The target was a bacterial anti-anti-sigma factor.

Target sequence: MGVPLIEHDRYLLVPIQSRLTDTELSELRAALLRWVREQHPRGVMIDVTLLDVLDAYAVRTLSDVGHWARLGGAPTVVVGIRSEVAQAMDRFGLAFEEVATAPNWAEGLRVLAESA

Starting nanobody, numbered sequentially along the chain: QVQLVESGGGLVQPGGSLRLSCVASGFTFSDSIMNWFRQAPGKEREFVAGVIIIFGSTYYADSVKGRFTVSRDDAKNTVYLQMNSLKPEDTGVYYCKRHDYNSPDELWGQGTQVTVSS

Backbone model:
């Protein structure tokens, strides 16, 4: 799996570099949840700044990560949803559920710190 | 007056090396998440490597791991991409991209051409 998983100050930082196939998203989900189970991070931050689209499968998969990571003790935030991506999501009725969103890294880390 | 200026591109033989620079100005360098991208003719722009300046964490695309290294010089507000063992498939325009910890703003440089051929 080609998505970097970076640990900093016991947070798991996940900068997604390009659009992922459904298979790659499933693999990312599995890798993130394994990390949560094994390393017990303070939280997970998923950066989608580089993505120009988030389809239904991506939104569901990342929301699912948030759900299971929270049950494993790690709140999750998605950062960097571009305004045009958010508008498209709204038009197609897509929304992140059970995972927080924030506009940038600073706010995302603040959200995670408050959730702990 | 916010800008990124890439330099250091050129023509090099396979197996050779180049060092790219990205000089940043007009923003707080330590708040930056800096990425290198490349684009070959007729292809989509692809991620190469990045650094989270405040954390010092670097990360790489699988295709360049072990051959490319990101570094920085904070005093010069500069990020470098050291490219070793270059291959023809590394040919393209290399872009520096920045986004900020504290805002959704992103910024692209103009790019520098890298050509790897005999």
């Amino acid at each position: 799996m080609g998505v970097p998983l970076i640990e900093h100050d016991r947070y798991l930082l996940v900068p997604i570099q390009s659009r992922l196939t459904d298979t790659e998203l499933s693999e990312l989900r599995a890798a993130l949840l394994r990390w949560v189970r094994e390393q017990h991070p303070r939280g997970v931050m998923i950066d989608v700044t580089l993505l120009d689209v988030l389809d239904a499968y991506a939104v569901r998969t990342l929301s699912d990560v948030g759900h299971w990571a929270r049950l494993g003790g790690a709140p999750t935030v998605v950062v960097g949803i571009r305004s045009e991506v958010a508008q498209a999501m709204d038009r197609f009725g897509l929304a992140f559920e059970e995972v927080a969103t924030a506009p940038n890294w600073a706010e995302g880390l603040r959200v995670l710190a408050e959730s702990a | 007056q916010v800008q990124l200026v890439e330099s250091g591109g050129g023509l090099v033989q396979p197996g050779g090396s180049l060092r790219l620079s990205c000089v940043a100005s007009g923003f707080t360098f330590s708040d930056s998440i800096m990425n290198w991208f490349r684009q070959a003719p007729g292809k989509e722009r692809e991620f190469v490597a990045g650094v989270i300046i405040i954390f010092g964490s670097t990360y790489y695309a699988d295709s360049v791991k072990g051959r490319f290294t990101v570094s920085r010089d904070d005093a010069k507000n500069t990020v470098y991409l050291q490219m070793n063992s270059l291959k023809p498939e590394d040919t393209g325009v290399y872009y520096c991209k920045r986004h900020d910890y504290n805002s959704p703003d992103e910024l692209w440089g103009q790019g520098t051409q890298v050509t790897v051929s005999s």

All structures and binding outcomes described here were computed rather than measured.

## Step 1: Lys97

Valine in place of Lys97, in the binder's CDR3, was likely a large improvement and gave the new reference. Lysine had packed against target Leu50, which valine only grazed. The benefit therefore plausibly came from removing a charge beside a nonpolar residue.

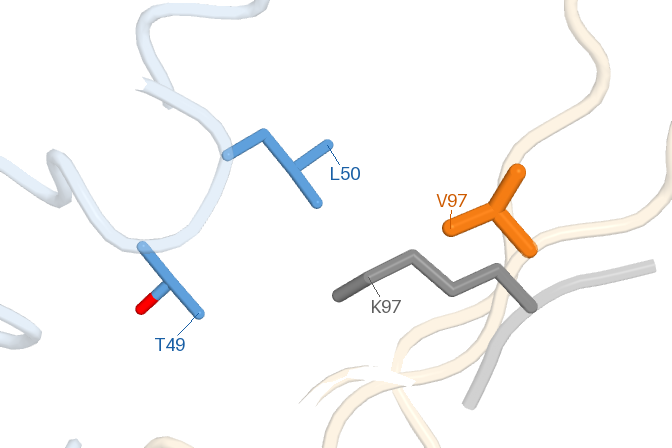
Valine in place of Lys97 near target Thr49 and Leu50, with the old side chain gray, the new one orange and target residues blue. In every panel, a dashed line is a polar contact in that particular model; some don't hold up in repeat predictions, and the text doesn't count them.

## Step 2: His99

Bearing threonine in place of His99 in CDR3, the binder was predicted to bind more strongly, and the substitution was kept. Histidine had hydrogen-bonded to target Asp47 and rested on Thr49. Threonine gave up that bond but touched both Thr49 and Leu50, suggesting that a compact side chain fitted better.

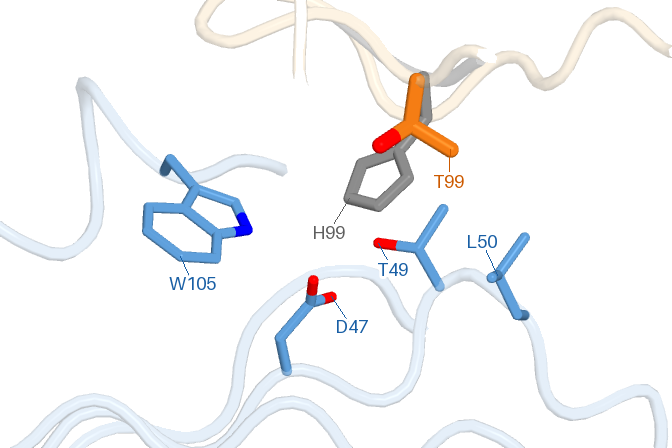
Threonine in place of His99, with target Asp47, Thr49, Leu50 and Trp105.

## Step 3: Tyr101

Against the reference, leucine in place of Tyr101 in CDR3 was computed to be worse and was discarded. Backbone hydrogen bonding to target Trp105 and Ala106 survived, as did packing on Trp105, but leucine lacked the ring's packing on Ala106 and Leu109. Binder Phe55 also lost touch with Trp105.

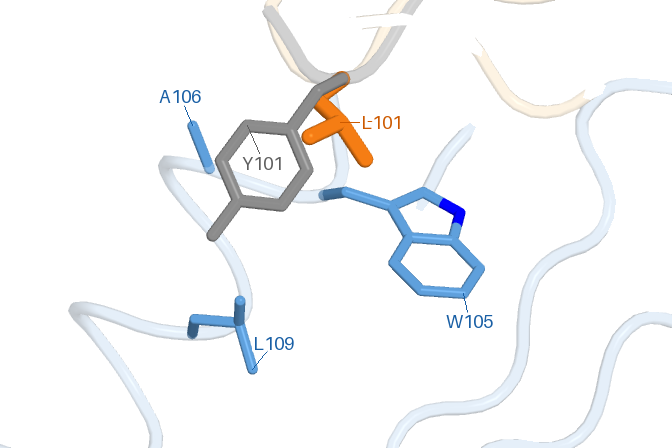
Leucine in place of Tyr101, with target Trp105, Ala106 and Leu109.

## Step 4: Phe55

Tyrosine in place of Phe55, in CDR2, was likely a setback and was not retained. Phenylalanine had lain against target His8, Leu13, Trp105 and Leu109, whereas tyrosine met only His8 and Leu13. This largely hydrophobic patch may have accommodated the added hydroxyl poorly.

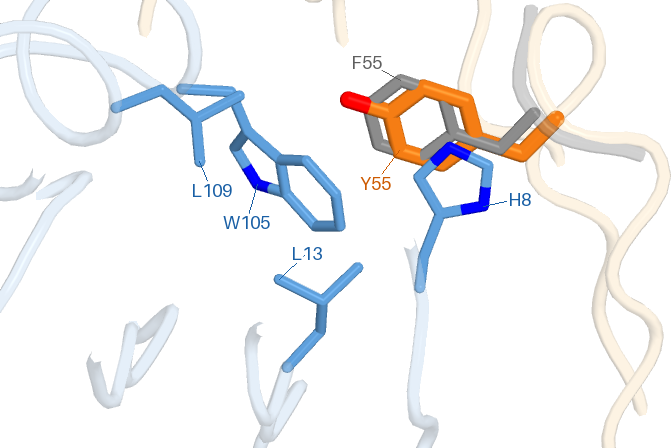
Tyrosine in place of Phe55, with target His8, Leu13, Trp105 and Leu109.

## Step 5: Val97 and Ser103

With glutamine in place of Val97 and threonine in place of Ser103, both in CDR3, predicted binding strengthened, and the pair entered the reference. Glutamine restored packing on target Leu50 without lysine's charge, while threonine, like serine, only brushed target Asn104. Elsewhere, binder Phe55, Tyr59 and Thr99 lost contact with target Trp105, Pro15 and Leu50, respectively. Neither substitution could be credited alone.

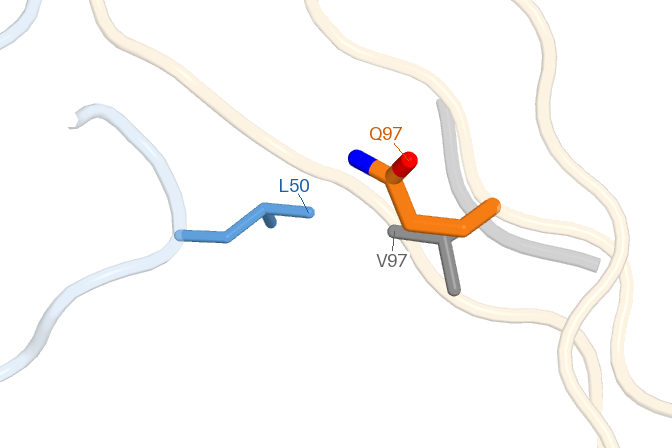
Glutamine in place of Val97, with target Leu50.

## Step 6: Glu106

Isoleucine in place of Glu106, in CDR3, was computed to outperform the reference and was carried forward. It retained packing on target Leu50 but forfeited the salt bridge to Arg82. A hydrophobic neighbor for Leu50 was apparently worth more than the ion pair.

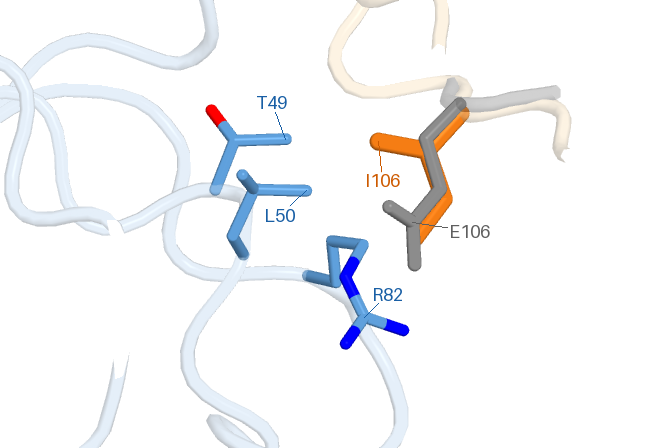
Isoleucine in place of Glu106, with target Thr49, Leu50 and Arg82.

## Step 7: Tyr101

Leucine in place of Tyr101, tried on the updated reference, was likely neutral and was not adopted. It again preserved the backbone bonding and packing on target Trp105 while losing packing on Ala106 and Leu109. These contacts did not explain the difference from step 3, though the ring's value may have depended on the surrounding sequence.

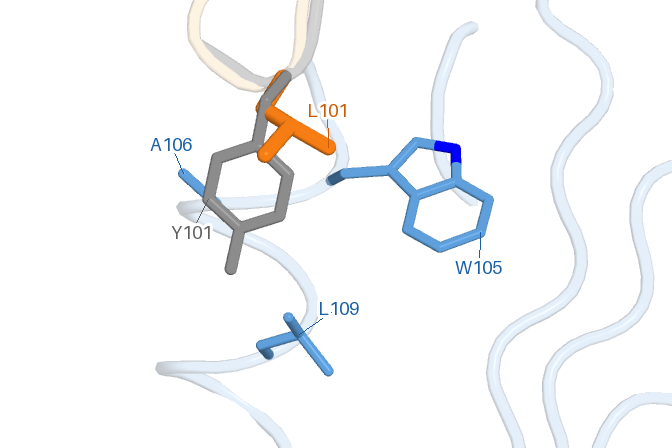
Leucine in place of Tyr101, with target Trp105, Ala106 and Leu109.

## Step 8: Phe55

Carrying valine in place of Phe55, the binder was predicted to bind far less strongly, so phenylalanine stayed. Valine touched target His8 but missed Leu13 and Leu109, a loss that new contact between binder Tyr59 and target Pro15 did not offset. Hydrophobicity without reach seemed insufficient.

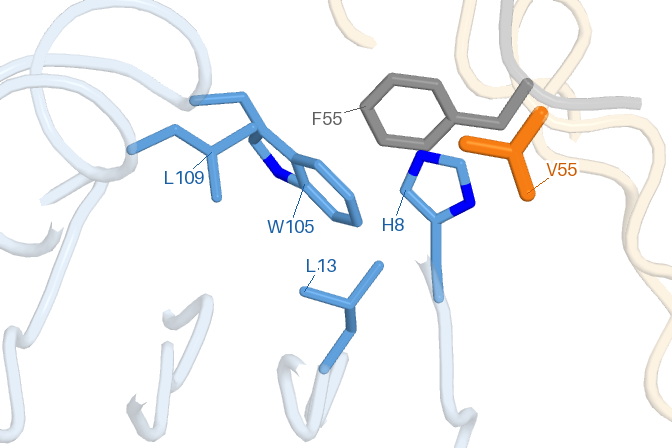
Valine in place of Phe55, with target His8, Leu13, Trp105 and Leu109.

## Step 9: Asn35

Relative to the reference, leucine in place of Asn35 in CDR1 was computed to be far worse and was dropped. Asparagine had hydrogen-bonded to target Gln17, which leucine's side chain cannot do. The variant could not be placed reliably on the target, so the importance of that bond remained an inference.

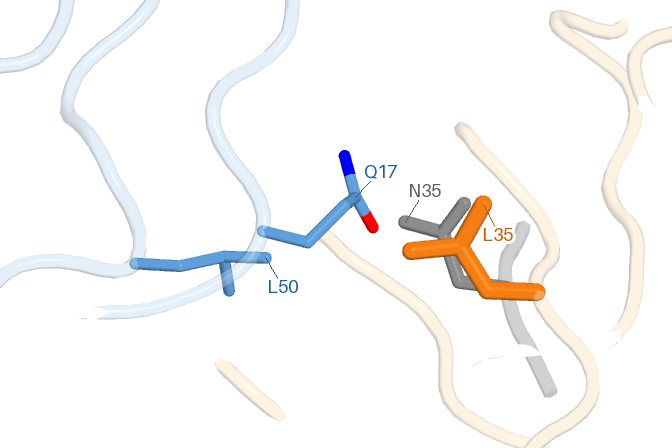
Leucine in place of Asn35, with target Gln17 and Leu50.

## Step 10: Thr103

Glycine in place of Thr103, in CDR3, likely made little difference, and threonine remained. Both residues only skimmed target Asn104, consistent with a peripheral position whose side chain contributed little.

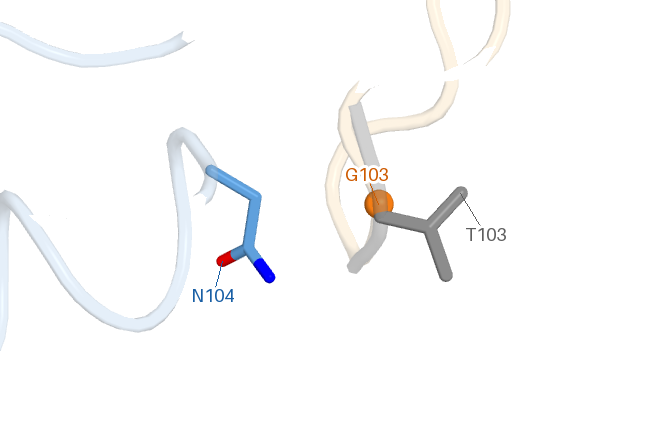
Glycine in place of Thr103, with target Asn104.

## Step 11: Thr99

With proline in place of Thr99, the binder was expected to bind much more weakly, and the reference stood. Proline kept contact with target Thr49 and added Leu50, while binder Ile54 and Phe55 gained target Ala106 and Trp105, respectively. However, binder Ile52 shifted from target Ile6 to Leu13, and binder Tyr101 lost its backbone bonding to Trp105 and Ala106. Proline's constrained backbone probably distorted CDR3, at a cost the extra packing could not repay.

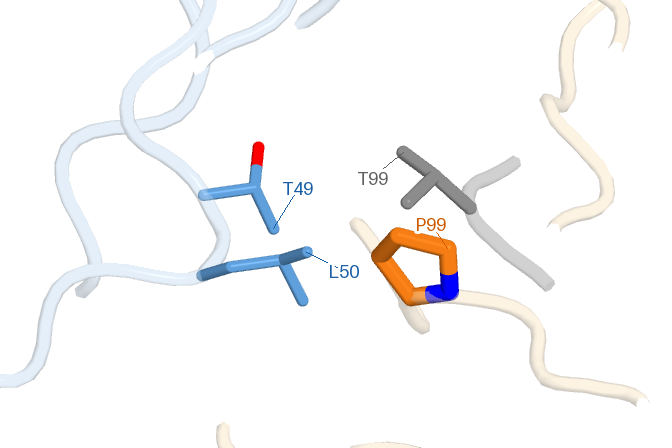
Proline in place of Thr99, with target Thr49 and Leu50.

## Step 12: Asn102

Histidine in place of Asn102, in CDR3, was computed to be about equivalent to the reference and was not kept. The backbone hydrogen bond to target Asn104 persisted, and added packing on Ala106 brought no evident benefit. This position appeared to act mainly through its backbone.

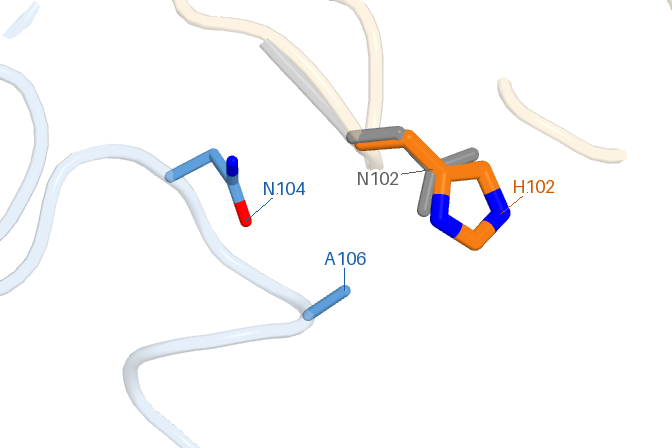
Histidine in place of Asn102, with target Asn104 and Ala106.

## Step 13: Pro104

Valine in place of the binder's Pro104, in CDR3, was likely neutral, leaving the reference unchanged. Proline had lightly touched target Thr49, Gly80, Arg82, Pro103 and Asn104, and valine did likewise except at Asn104. Such loose contact presumably tolerated either small nonpolar residue.

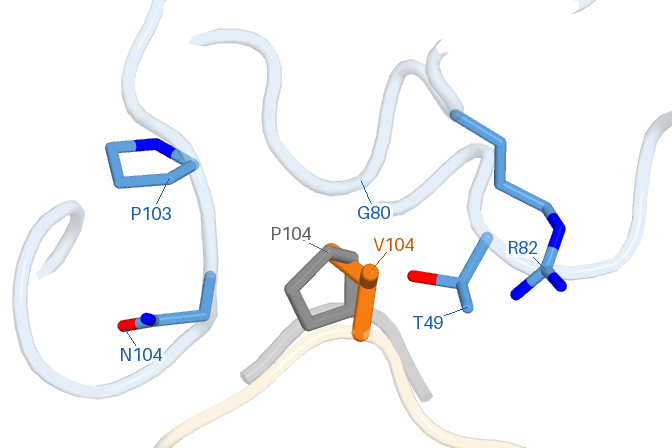
Valine in place of Pro104, with target Thr49, Gly80, Arg82, Pro103 and Asn104.

## Step 14: Tyr59 and Gln97

Given phenylalanine in place of Tyr59 in CDR2 and glycine in place of Gln97, the binder was predicted to bind less strongly, and neither was retained. Phenylalanine kept target Pro4 and Ile6 and added Pro15, while binder Phe55 and Thr99 regained target Trp105 and Leu50, respectively. Glycine lost glutamine's packing on Leu50 and made no stable contact. That loss was a plausible cause, although the substitutions were not separated.

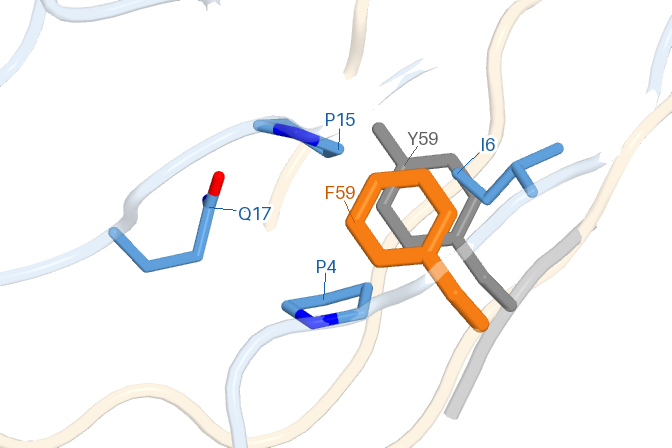
Phenylalanine in place of Tyr59, with target Pro4, Ile6, Pro15 and Gln17.

## Step 15: Ile52 and Tyr59

Proline in place of Ile52 with arginine in place of Tyr59, both in CDR2, was computed to be far worse than the reference and was set aside. Isoleucine had rested on target Ile6 and Trp105, and tyrosine on Pro4 and Ile6. No dependable binding arrangement emerged for the variant. Either a distorted backbone or a charge on this nonpolar surface could have been responsible.

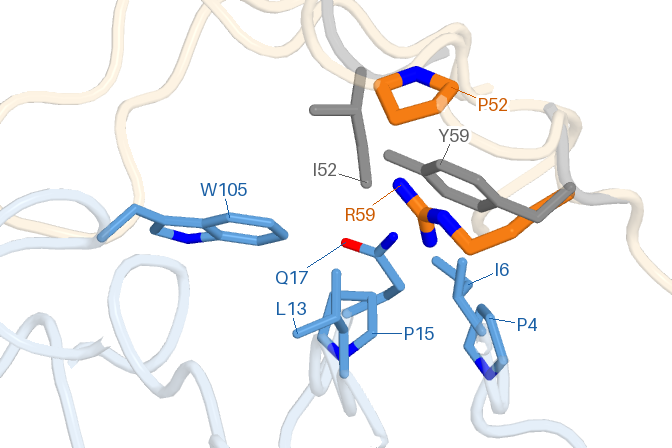
Proline in place of Ile52 and arginine in place of Tyr59, overlaid on the earlier design's pose, with target Pro4, Ile6, Leu13, Pro15, Gln17 and Trp105.

## Step 16: Tyr101

Asparagine in place of Tyr101 was likely a setback and was discarded. Backbone bonding held, but packing on target Trp105, Ala106 and Leu109 vanished. Binder Ile52 also lost target Ile6, while binder Tyr59 gained Pro15. Together with the leucine results, this suggested that position 101 needed some hydrophobic bulk against Trp105.

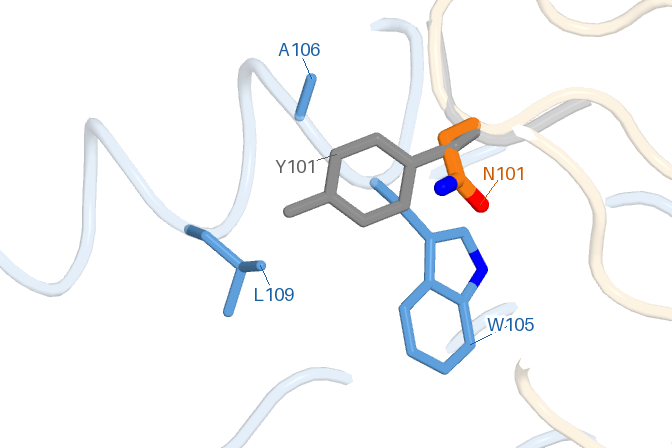
Asparagine in place of Tyr101, with target Trp105, Ala106 and Leu109.

## Step 17: Phe55 and Pro104

Bearing tyrosine in place of Phe55 and lysine in place of Pro104, the binder was predicted to bind far less strongly, and both were dropped. Tyrosine preserved contact with target His8, Leu13 and Leu109. Lysine replaced proline's glancing contacts with packing on target Gly80 and a hydrogen bond to the Ile81 backbone. The contacts did not explain the decline; the hydroxyl, unfavorable in step 4, or a positive charge near target Arg82 may have contributed.

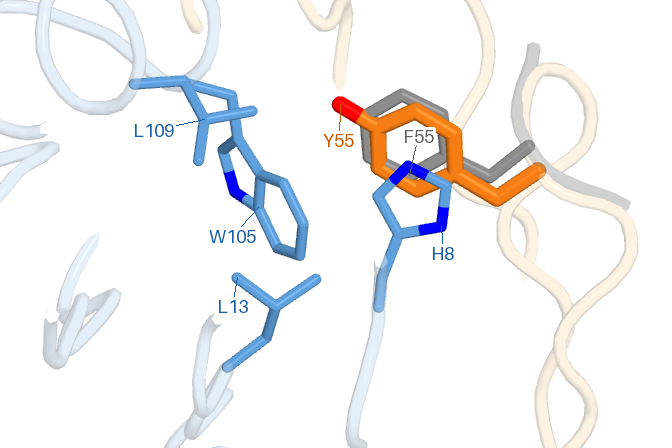
Tyrosine in place of Phe55, with target His8, Leu13, Trp105 and Leu109.

## Step 18: Ile52

Leucine in place of Ile52 was computed to roughly match the reference, which kept isoleucine. Both isomers packed against target Ile6 and Trp105, suggesting that size and hydrophobicity mattered more here than branching.

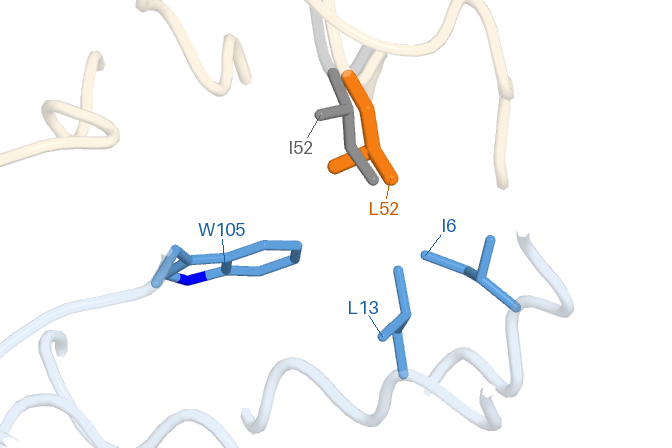
Leucine in place of Ile52, with target Ile6, Leu13 and Trp105.

## Step 19: Phe55

Arginine in place of Phe55 was likely a large setback and was not kept. It packed against and hydrogen-bonded to target His8 and formed a salt bridge with Asp9, but abandoned Leu13 and Leu109. Binder Asn35 also lost its bond to target Gln17, and Ile52 its contact with Ile6. The new polar interactions seemed a poor exchange for hydrophobic packing.

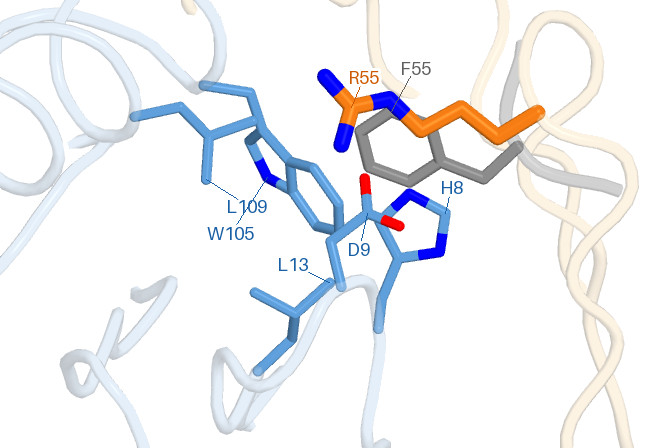
Arginine in place of Phe55, with target His8, Asp9, Leu13, Trp105 and Leu109.

## The final design

The best design was the reference established at step 6, with glutamine in place of Lys97, threonine in place of His99 and of Ser103, and isoleucine in place of Glu106. Its interface was modelled with confidence, and its predicted binding far exceeded that of the starting nanobody.

Final sequence: QVQLVESGGGLVQPGGSLRLSCVASGFTFSDSIMNWFRQAPGKEREFVAGVIIIFGSTYYADSVKGRFTVSRDDAKNTVYLQMNSLKPEDTGVYYCQRTDYNTPDILWGQGTQVTVSS

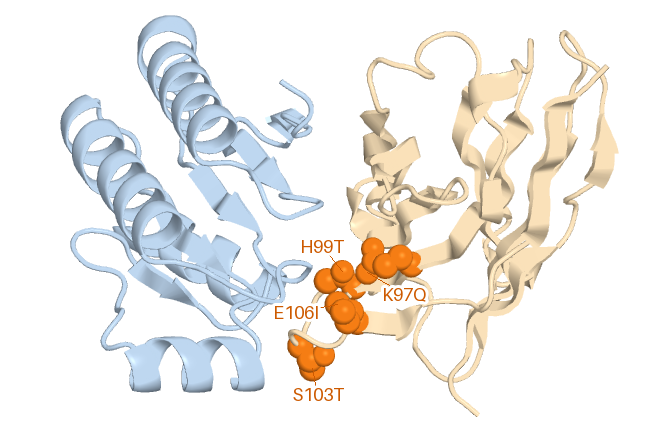
The final complex, with the target pale blue, the binder pale orange and side chains differing from the start as orange spheres.

The predictions favored hydrophobic coverage of the target's Ile6, Leu13, Trp105 and Leu109. On the binder, this meant phenylalanine at 55, isoleucine or leucine at 52, and a large hydrophobic side chain at 101, most consistently tyrosine. Around target Thr49 and Leu50, they favored uncharged binder residues: glutamine at 97, threonine at 99 and isoleucine at 106.

The favored polar contacts were binder Asn35 with target Gln17, and the backbone of binder residues 101 and 102 with target Asn104 to Ala106. Binder Tyr59 covered target Pro4 and Ile6, while binder Ile33, Phe37 and Phe47 packed on target Trp105, Leu50 and Gln17, respectively, although none was varied alone. Binder positions 102 to 104 tolerated the single substitutions tried.

The predictions argued against a smaller or more polar residue at binder position 55, leucine at 35, proline at 99 and asparagine at 101. They also argued against pursuing salt bridges at the expense of nonpolar packing.